User: The target is a bacterial DUF4256 domain-containing protein: MEKHVDNLISKDELLKILEDRFNQNISRHPNIKWVEIVPLLENNPERITSLSYLEASNGEPDVTVINGQLVYVDFSKESPKGRRSLCYDKDARVNRKKFPPASSVCEVCDQWQVELLTENDYHVLQEIQAVDLKTSSWLFTPDNIRQLGGAIFGDRRYDTTFIYHNGADSYYASRGFRAKLILK

The starting minibinder is: MTLKEIFKGKKILDVEIETLPYGYGHIEVWLEDEINVSIPYGYEDEEEPAIVYYDKNKEESEIIKN

Predicted complex (target, then binder):
């Protein structure tokens, strides 16, 4: 994960990519104009850095509204390929005896200053655009499940969104995660 | 990259099975050289399930078709 940062695109190139994506996908944000988004990004270099990580890892972030909040969220058709093969969090990673992954979902989210999608966020995303048709994405796991050693993830099969569970220490090449960045 | 190119000549270090509802899931194979591969099974809908590999050293992932 850390080596991806060495090849981050410039702010100007990122903003061009994000603007083009915004304009090509108006149904994701029908009541929002790009001119409203620009100052929220240009005046906040931490957001630019976060979005650079999401873009560099193939998340294809774009703007929408989830639960009344304006957000960037990963709209890639499949779980972002730069973020697969991770277990859930640091404790799960450091306690593995064999084949530890290079990082974990929660560690990456903390490092990039982005938030993991909740189950509700994921359902909203899946209503906007069908995602995870071949891969799956870890989701924010409530403390009561995590304290028992588990974590949750989702995908879309039979044109239906499914939520599943596995051990927080598990990881698969076909499982990544999606993030959101709250703008307001 | 093809499934044969990924597996040919590589030692299998471990195998794990994930079973999901409705009779499908994944076989996970850990190969030498820090590679792991997810192989789906039991899929019957219109979506084509895909084999996915991950190379930890290169931090690269691809969806593969045979």
């Amino acid at each position: 994960m850390e080596k991806h940062v060495d090849n981050l695109i410039s702010k100007d190139e990122l903003l061009k990519i994000l603007e083009d994506r915004f304009n090509q996908n108006i149904s994701r944000h029908p009541n929002i104009k790009w001119v409203e988004i620009v100052p929220l990004l240009e005046n906040n270099p931490e957001r630019i850095t976060s979005l650079s990580y999401l873009e560099a890892s193939n998340g294809e972030p774009d703007v929408t509204v989830i639960n009344g909040q304006l957000v960037y969220v990963d709209f890639s058709k499949e779980s972002p390929k730069g973020r697969r093969s991770l277990c859930y969090d640091k404790d799960a990673r450091v306690n593995r005896k064999k084949f530890p992954p290079a990082s974990s979902v929660c560690e990456v989210c903390d490092q990039w200053q982005v938030e993991l999608l909740t189950e509700n966020d994921y359902h909203v995303l899946q209503e906007i655009q069908a995602v995870d048709l071949k891969t799956s994405s870890w989701l924010f796991t409530p403390d009561n499940i995590r304290q028992l050693g588990g974590a949750i993830f989702g995908d879309r099969r039979y044109d239906t969104t499914f939520i599943y569970h596995n051990g927080a220490d598990s990881y698969y090449a076909s499982r990544g995660f999606r993030a959101k960045l709250i703008l307001k | 990259m093809t499934l044969k190119e990924i597996f040919k000549g590589k030692k299998i270090l471990d195998v794990e099975i994930e079973t999901l509802p409705y009779g499908y899931g994944h076989i996970e194979v850990w190969l030498e050289d820090e590679i792991n591969v997810s192989i789906p099974y039991g899929y019957e809908d219109e979506e084509e399930p895909a084999i996915v590999y991950y190379d930890k050293n290169k931090e690269e992932s691809e969806i593969i078709k045979n």

Model: All structures and binding effects here are computed predictions, not measurements.

User: What is the net effect of mutating binder leucine 13 to tryptophan, glutamate 47 to histidine and tyrosine 53 to phenylalanine?

Model: Leu13 rests against target Phe99; the others graze the target. The prediction is a large net loss, with no reliable binding pose. Tryptophan may be too bulky here.

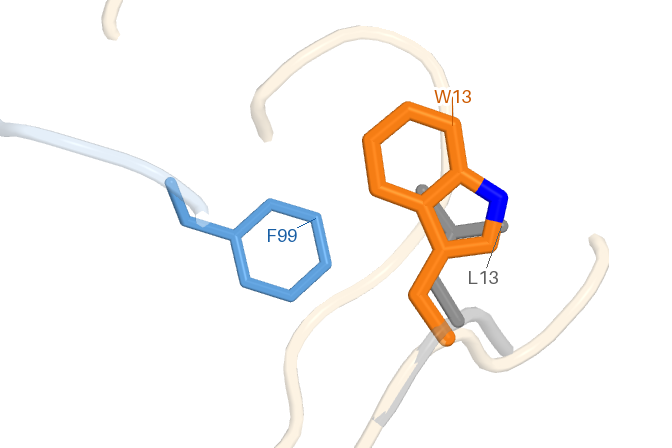
Leucine 13 to tryptophan beside Phe99, with the old side chain gray, the new orange and target residues blue. Only one of the repeated predictions is pictured each time, with dashes for its possible hydrogen bonds; only those that persist from model to model count as bonds in the text.

User: Following leucine 20 to phenylalanine, asparagine 36 to glutamine and tyrosine 43 to aspartate, how does binding compare with the parent sequence?

Model: Leu20 touches target Phe153 and Tyr164, Asn36 hydrogen-bonds to target Ser85, and Tyr43 lies against target Arg157. Predicted binding is worse. Those partners remain, Gln36 also bonds to target Tyr171's backbone, and Asp43 forms a salt bridge, so the contacts don't explain the loss.

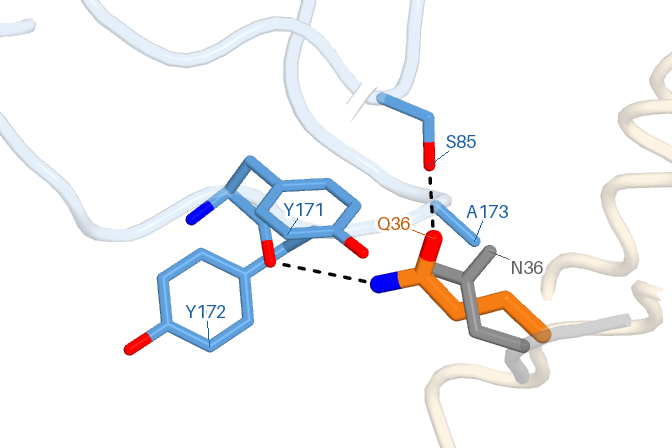
Asparagine 36 to glutamine near target Ser85 and Tyr171.

User: Do histidine 26 to aspartate, tryptophan 30 to methionine and glutamate 44 to leucine improve affinity?

Model: Trp30 contacts target Phe99 and Tyr171, hydrogen-bonding to the latter; the others make little contact. No, expected affinity is far poorer, without a dependable pose. Methionine probably cannot replace the broad ring.

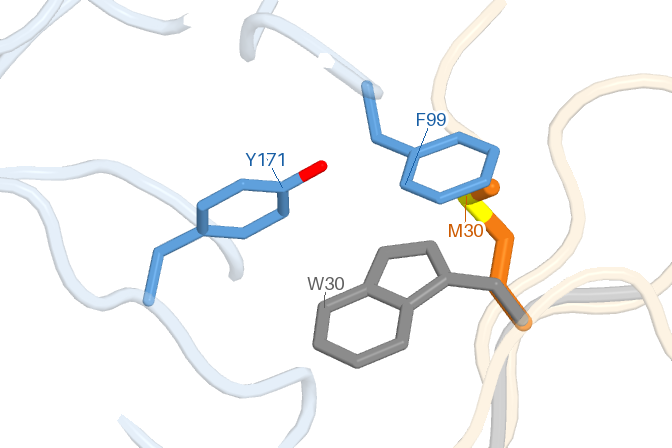
Tryptophan 30 to methionine, overlaid on the parent pose, near target Phe99 and Tyr171.

User: Tryptophan 30 to phenylalanine, asparagine 36 to glutamine, aspartate 45 to asparagine: good idea or bad?

Model: Trp30 and Asn36 bond to target Tyr171 and Ser85 respectively; Asp45 brushes target Tyr158. Bad idea; predicted binding drops. Phe30 keeps the aromatic packing but cannot donate the hydrogen bond, which may matter.

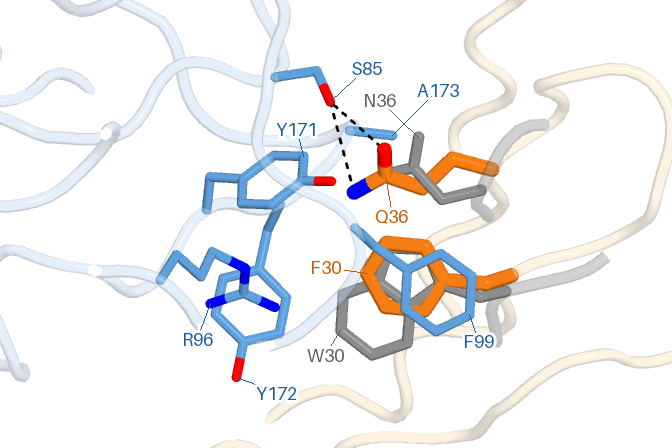
Tryptophan 30 to phenylalanine and asparagine 36 to glutamine near target Ser85, Phe99 and Tyr171.

User: Is binding tighter or looser with asparagine 36 to threonine, aspartate 45 to asparagine and glutamate 47 to lysine?

Model: Asn36 bonds to target Ser85; both acids are peripheral. Looser, as modelled. Thr36 loses that bond, and binder Ser38 loses its bonds to the target's Ala173 and Ser174 backbone, a plausible cause.

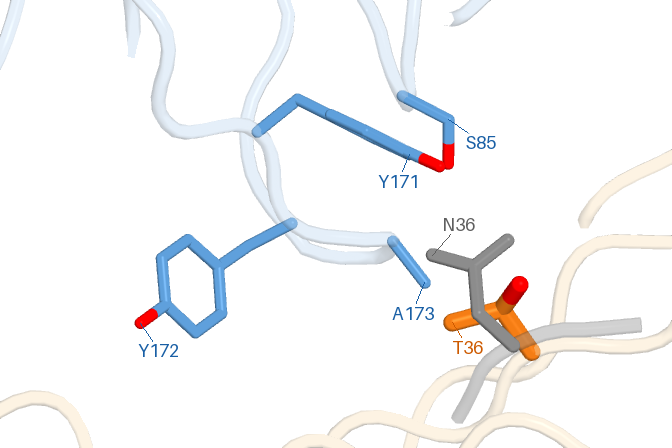
Asparagine 36 to threonine near target Ser85 and Ala173.

User: Do tyrosine 24 to histidine, glutamate 28 to tyrosine and tryptophan 30 to alanine strengthen or weaken the complex?

Model: Tyr24 meets target Arg157, Glu28 target Tyr172 and Ala173, and Trp30 target Phe99 and Tyr171. They greatly weaken the predicted complex, leaving its arrangement uncertain. Losing Trp30's ring and Glu28's bond to the target backbone could both contribute.

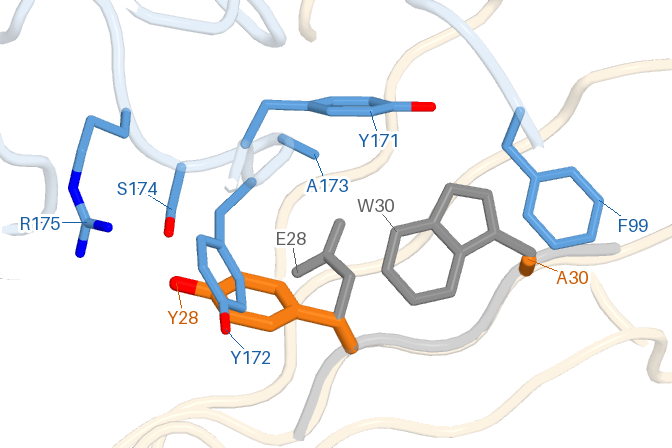
Glutamate 28 to tyrosine and tryptophan 30 to alanine, overlaid on the parent pose, near target Phe99, Tyr171 and Tyr172.

User: What is the net effect of glutamate 18 to aspartate, glutamate 47 to aspartate and glutamate 59 to glutamine?

Model: Glu18 bonds to target Asn166 and pairs with target Arg175, Glu47 grazes target Leu133, and Glu59 bonds to target Met1's backbone. A large net loss is predicted, with no trustworthy pose. Asp18 may be too short to reach its partners.

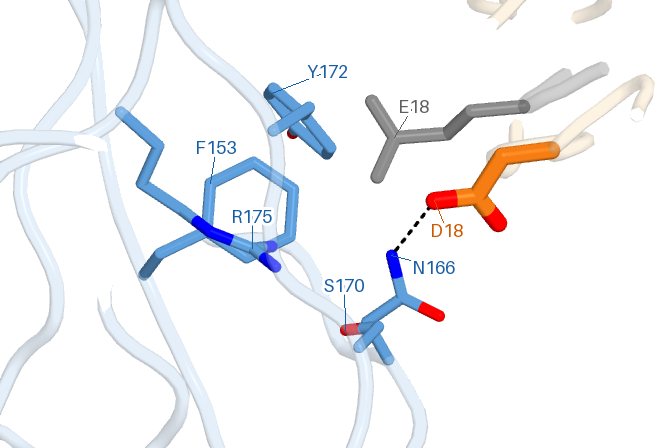
Glutamate 18 to aspartate near target Asn166, Tyr172 and Arg175.

User: Following leucine 20 to glutamate, tyrosine 22 to glutamine and tyrosine 24 to phenylalanine, how does binding compare?

Model: Leu20 and Tyr22 cover target Phe153, Tyr164 and Phe162; Tyr24 meets target Arg157. Modelled binding is far worse, with no settled placement. This aromatic patch probably disfavors charged or polar replacements.

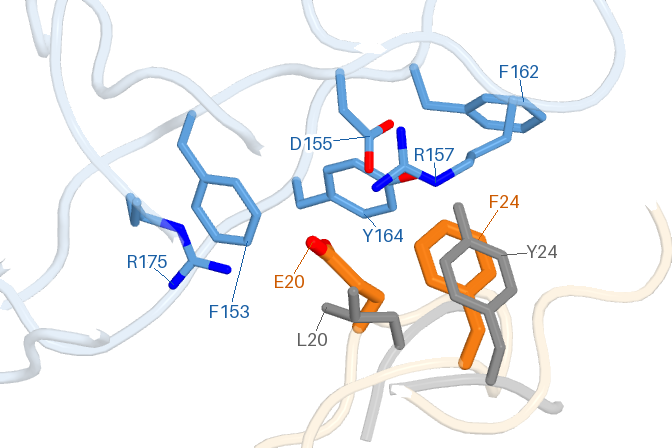
Leucine 20 to glutamate and tyrosine 24 to phenylalanine, overlaid on the parent pose, near target Phe153, Arg157 and Tyr164.

User: Do tyrosine 22 to phenylalanine, asparagine 36 to serine and tyrosine 43 to serine improve affinity?

Model: The originals contact target Phe162, Ser85 and Arg157 respectively. No, predicted affinity is much poorer. Phe22 keeps its packing, but the serines seem too small to maintain the other two interactions.

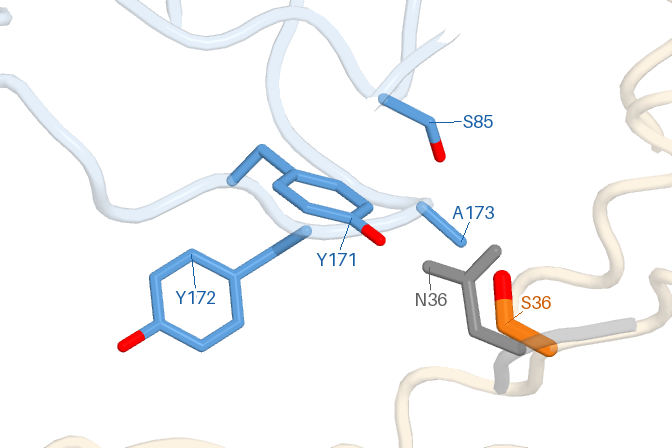
Asparagine 36 to serine near target Ser85 and Ala173.

User: Isoleucine 17 to methionine, tyrosine 43 to aspartate, glutamate 59 to leucine: good idea or bad?

Model: Ile17 skims target Tyr172, Tyr43 meets target Arg157, and Glu59 bonds to target Met1. Good idea; predicted affinity rises, and this becomes the parent sequence. Target Arg157 gains a salt bridge from binder Asp43 and a hydrogen bond from binder Tyr24, while Met17 and Leu59 make little contact. Charge pairing may help, though Asp43 also appears in the unfavorable second step.

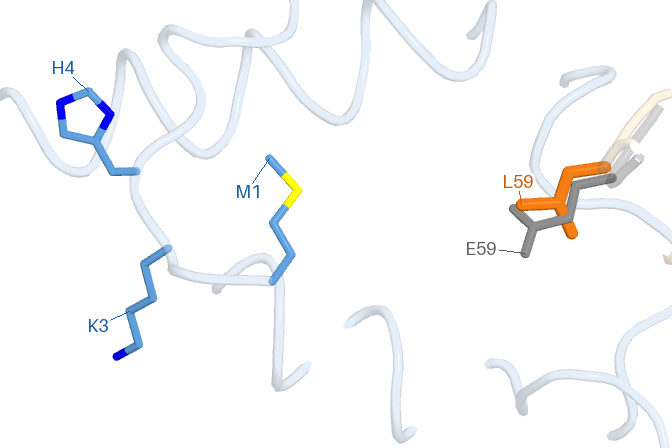
Glutamate 59 to leucine near target Met1, Lys3 and His4.

User: Is binding tighter or looser with tyrosine 24 to lysine, valine 52 to proline and glutamate 62 to aspartate?

Model: Tyr24 bonds to target Arg157, Val52 covers target Ala173 and Ser174, and Glu62 pairs with target Lys81. Much looser, by prediction, with no clear pose. Proline may disrupt its strand, and lysine may repel the arginine.

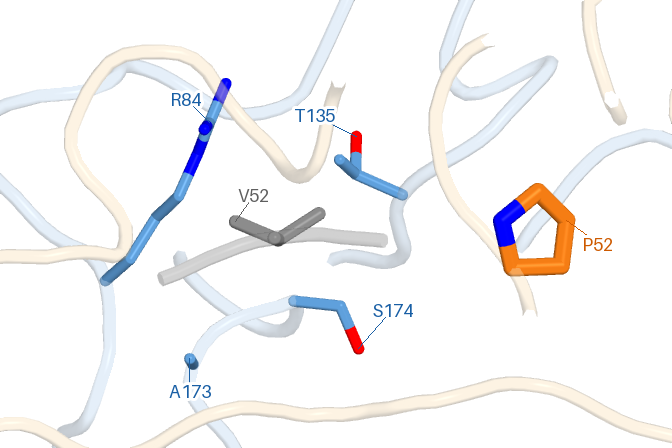
Valine 52 to proline, overlaid on the parent pose, near target Ala173 and Ser174.

User: Do glutamate 16 to aspartate, proline 21 to methionine and glutamate 62 to arginine strengthen or weaken the complex?

Model: Glu16 grazes target Tyr172, Pro21 touches target Tyr164, and Glu62 pairs with target Lys81. They sharply weaken the modelled complex, leaving no reliable pose. Charge reversal or lost proline rigidity could be responsible.

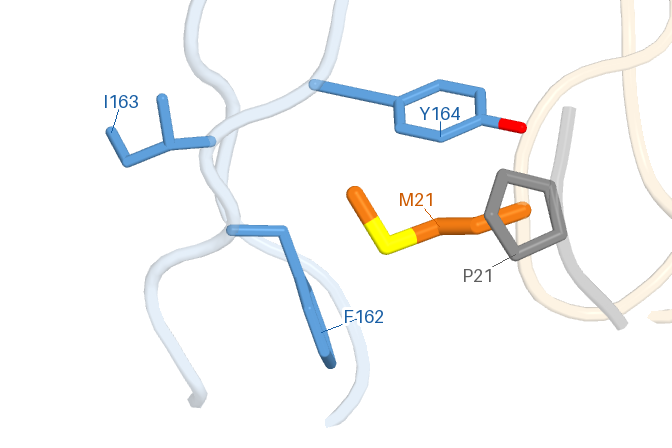
Proline 21 to methionine near target Phe162 and Tyr164.

User: What is the net effect of leucine 13 to methionine, leucine 20 to lysine and lysine 56 to isoleucine?

Model: Leu13 touches target Phe99, Leu20 target Phe153 and Tyr164, and Lys56 target Pro100 and Ala102. A large net loss is computed, with placement unresolved. Charge at binder position 20 is again a suspect.

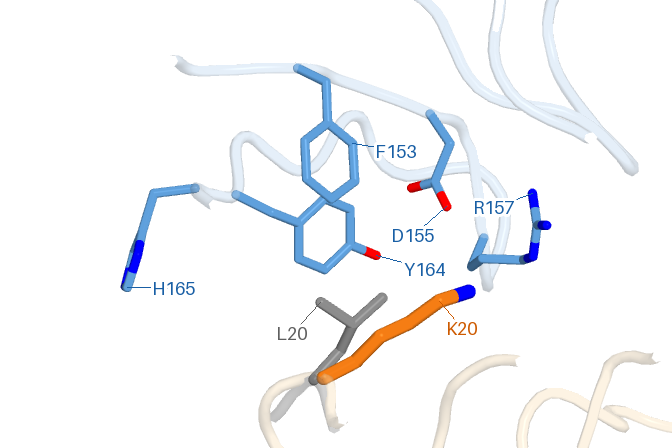
Leucine 20 to lysine, overlaid on the parent pose, near target Phe153 and Tyr164.

User: Following glutamate 44 to glycine, aspartate 45 to valine and tyrosine 53 to tryptophan, how does binding compare?

Model: Glu44 brushes target Tyr158, Tyr53 brushes target Ala173, and Asp45 has no stable partner. Predicted binding is worse. The replacements make only glancing contacts, which leaves the cause unclear.

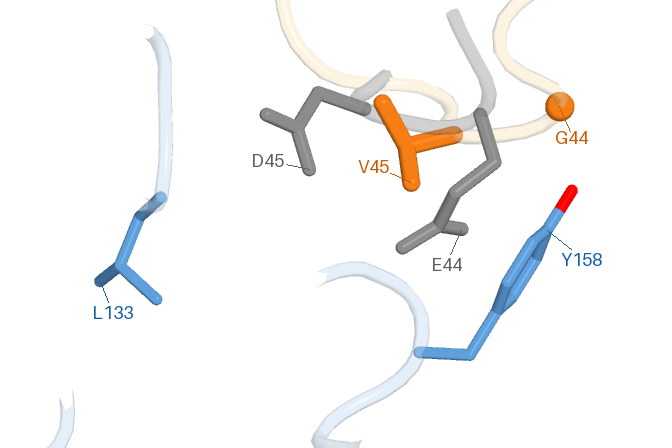
Glutamate 44 to glycine and aspartate 45 to valine near target Leu133 and Tyr158.

User: Do threonine 19 to lysine, alanine 50 to tyrosine and isoleucine 64 to valine improve affinity?

Model: Only Ala50 consistently touches the target, at Lys134. Yes, expected affinity is better, and this becomes the parent sequence. Tyr50 bonds to that lysine's backbone, binder Glu46 pairs with its charge, and binder Tyr54 bonds to the target's Gly82 and Arg84 backbone. These gains may outweigh lost bonds from binder Asn36 and Lys56. Lys19 and Val64 lack steady contacts, but their contribution cannot be excluded.

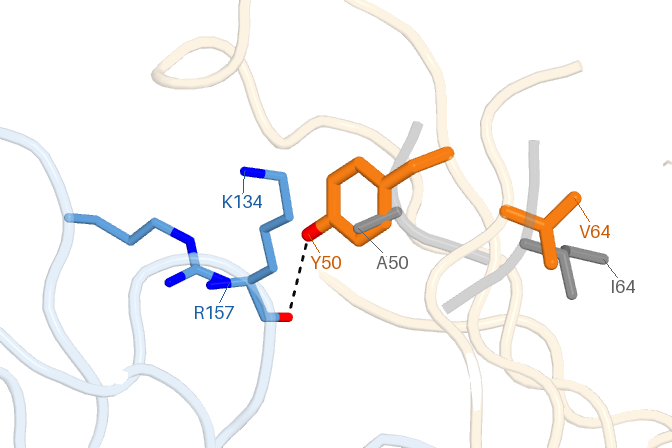
Alanine 50 to tyrosine and isoleucine 64 to valine, with target Lys134 and Arg157.

User: Glutamate 46 to glycine, leucine 59 to glutamate, serine 61 to aspartate: good idea or bad?

Model: Glu46 pairs with target Lys134, Leu59 now covers target Met1, Lys3 and His4, and Ser61 bonds to target Arg84. Bad idea; predicted binding drops steeply. Asp61 gains a salt bridge to that arginine, apparently too little to offset Gly46 and Glu59 largely disengaging.

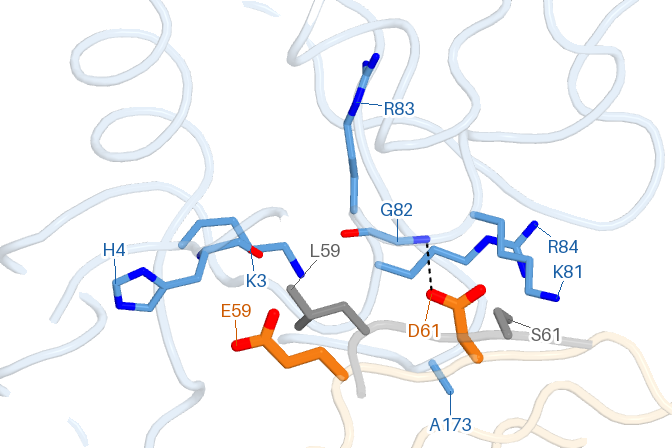
Serine 61 to aspartate and leucine 59 to glutamate near target Lys3, His4 and Arg84.

User: Is binding tighter or looser with leucine 20 to isoleucine, asparagine 36 to glutamine and tyrosine 50 to alanine?

Model: Leu20 covers target Phe153 and Tyr164, Asn36 now only grazes the target, and Tyr50 bonds to target Lys134. Far looser, as predicted. Ile20 keeps its packing and Gln36 gains hydrogen bonds, but the lysine loses both the tyrosine's bond and its salt bridge with binder Glu46, a possible explanation.

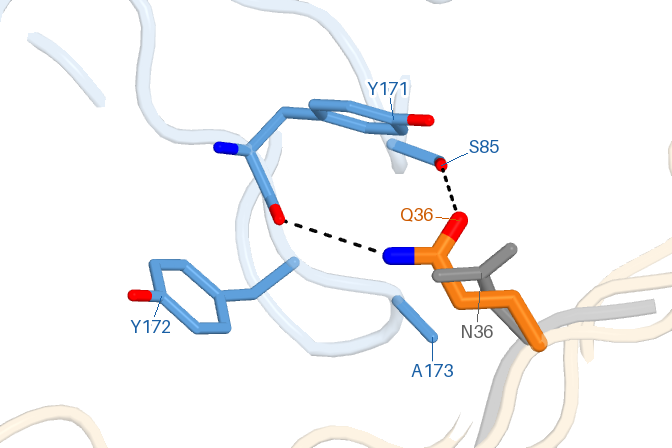
Asparagine 36 to glutamine near target Ser85 and Tyr171.

User: Which design is best overall?

Model: The one carrying isoleucine 17 to methionine, threonine 19 to lysine, tyrosine 43 to aspartate, alanine 50 to tyrosine, glutamate 59 to leucine and isoleucine 64 to valine. Its interface is confidently modelled, and its predicted binding is far better than the starting design's.

Its sequence is: MTLKEIFKGKKILDVEMEKLPYGYGHIEVWLEDEINVSIPYGDEDEEEPYIVYYDKNKLESEIVKN

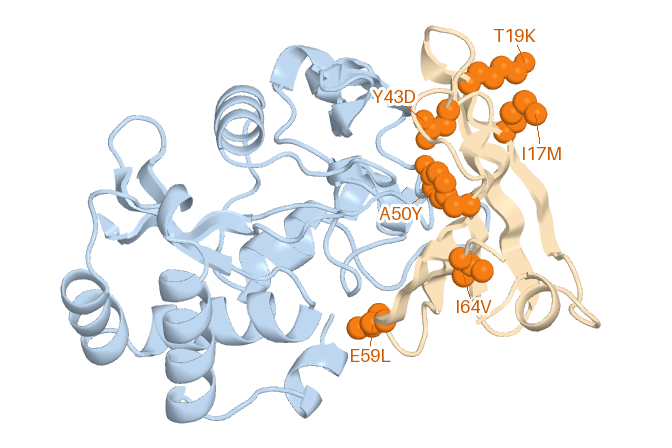
The final complex, with the target pale blue, the binder pale orange and mutated side chains as orange spheres.

User: What does this target want from a binder?

Model: The predictions favor hydrophobic cover for the target's aromatic residues: binder Leu13 and Trp30 on Phe99, Trp30 also hydrogen-bonding to Tyr171, and binder Leu20, Pro21 and a ring at 22 across Phe153, Tyr164 and Phe162.

They also favor binder acids facing target bases: Glu18 with Arg175, Asp43 with Arg157, and Glu46 with Lys134. Binder Glu28, Ser38, Tyr50 and Tyr54 supply hydrogen bonds to the target's backbone, while Leu59 covers its N-terminus.

They disfavor charge at binder position 20, smaller side chains at 18, 30 or 50, and proline in the strand at 52. Because every step combines mutations, each preference remains an inference.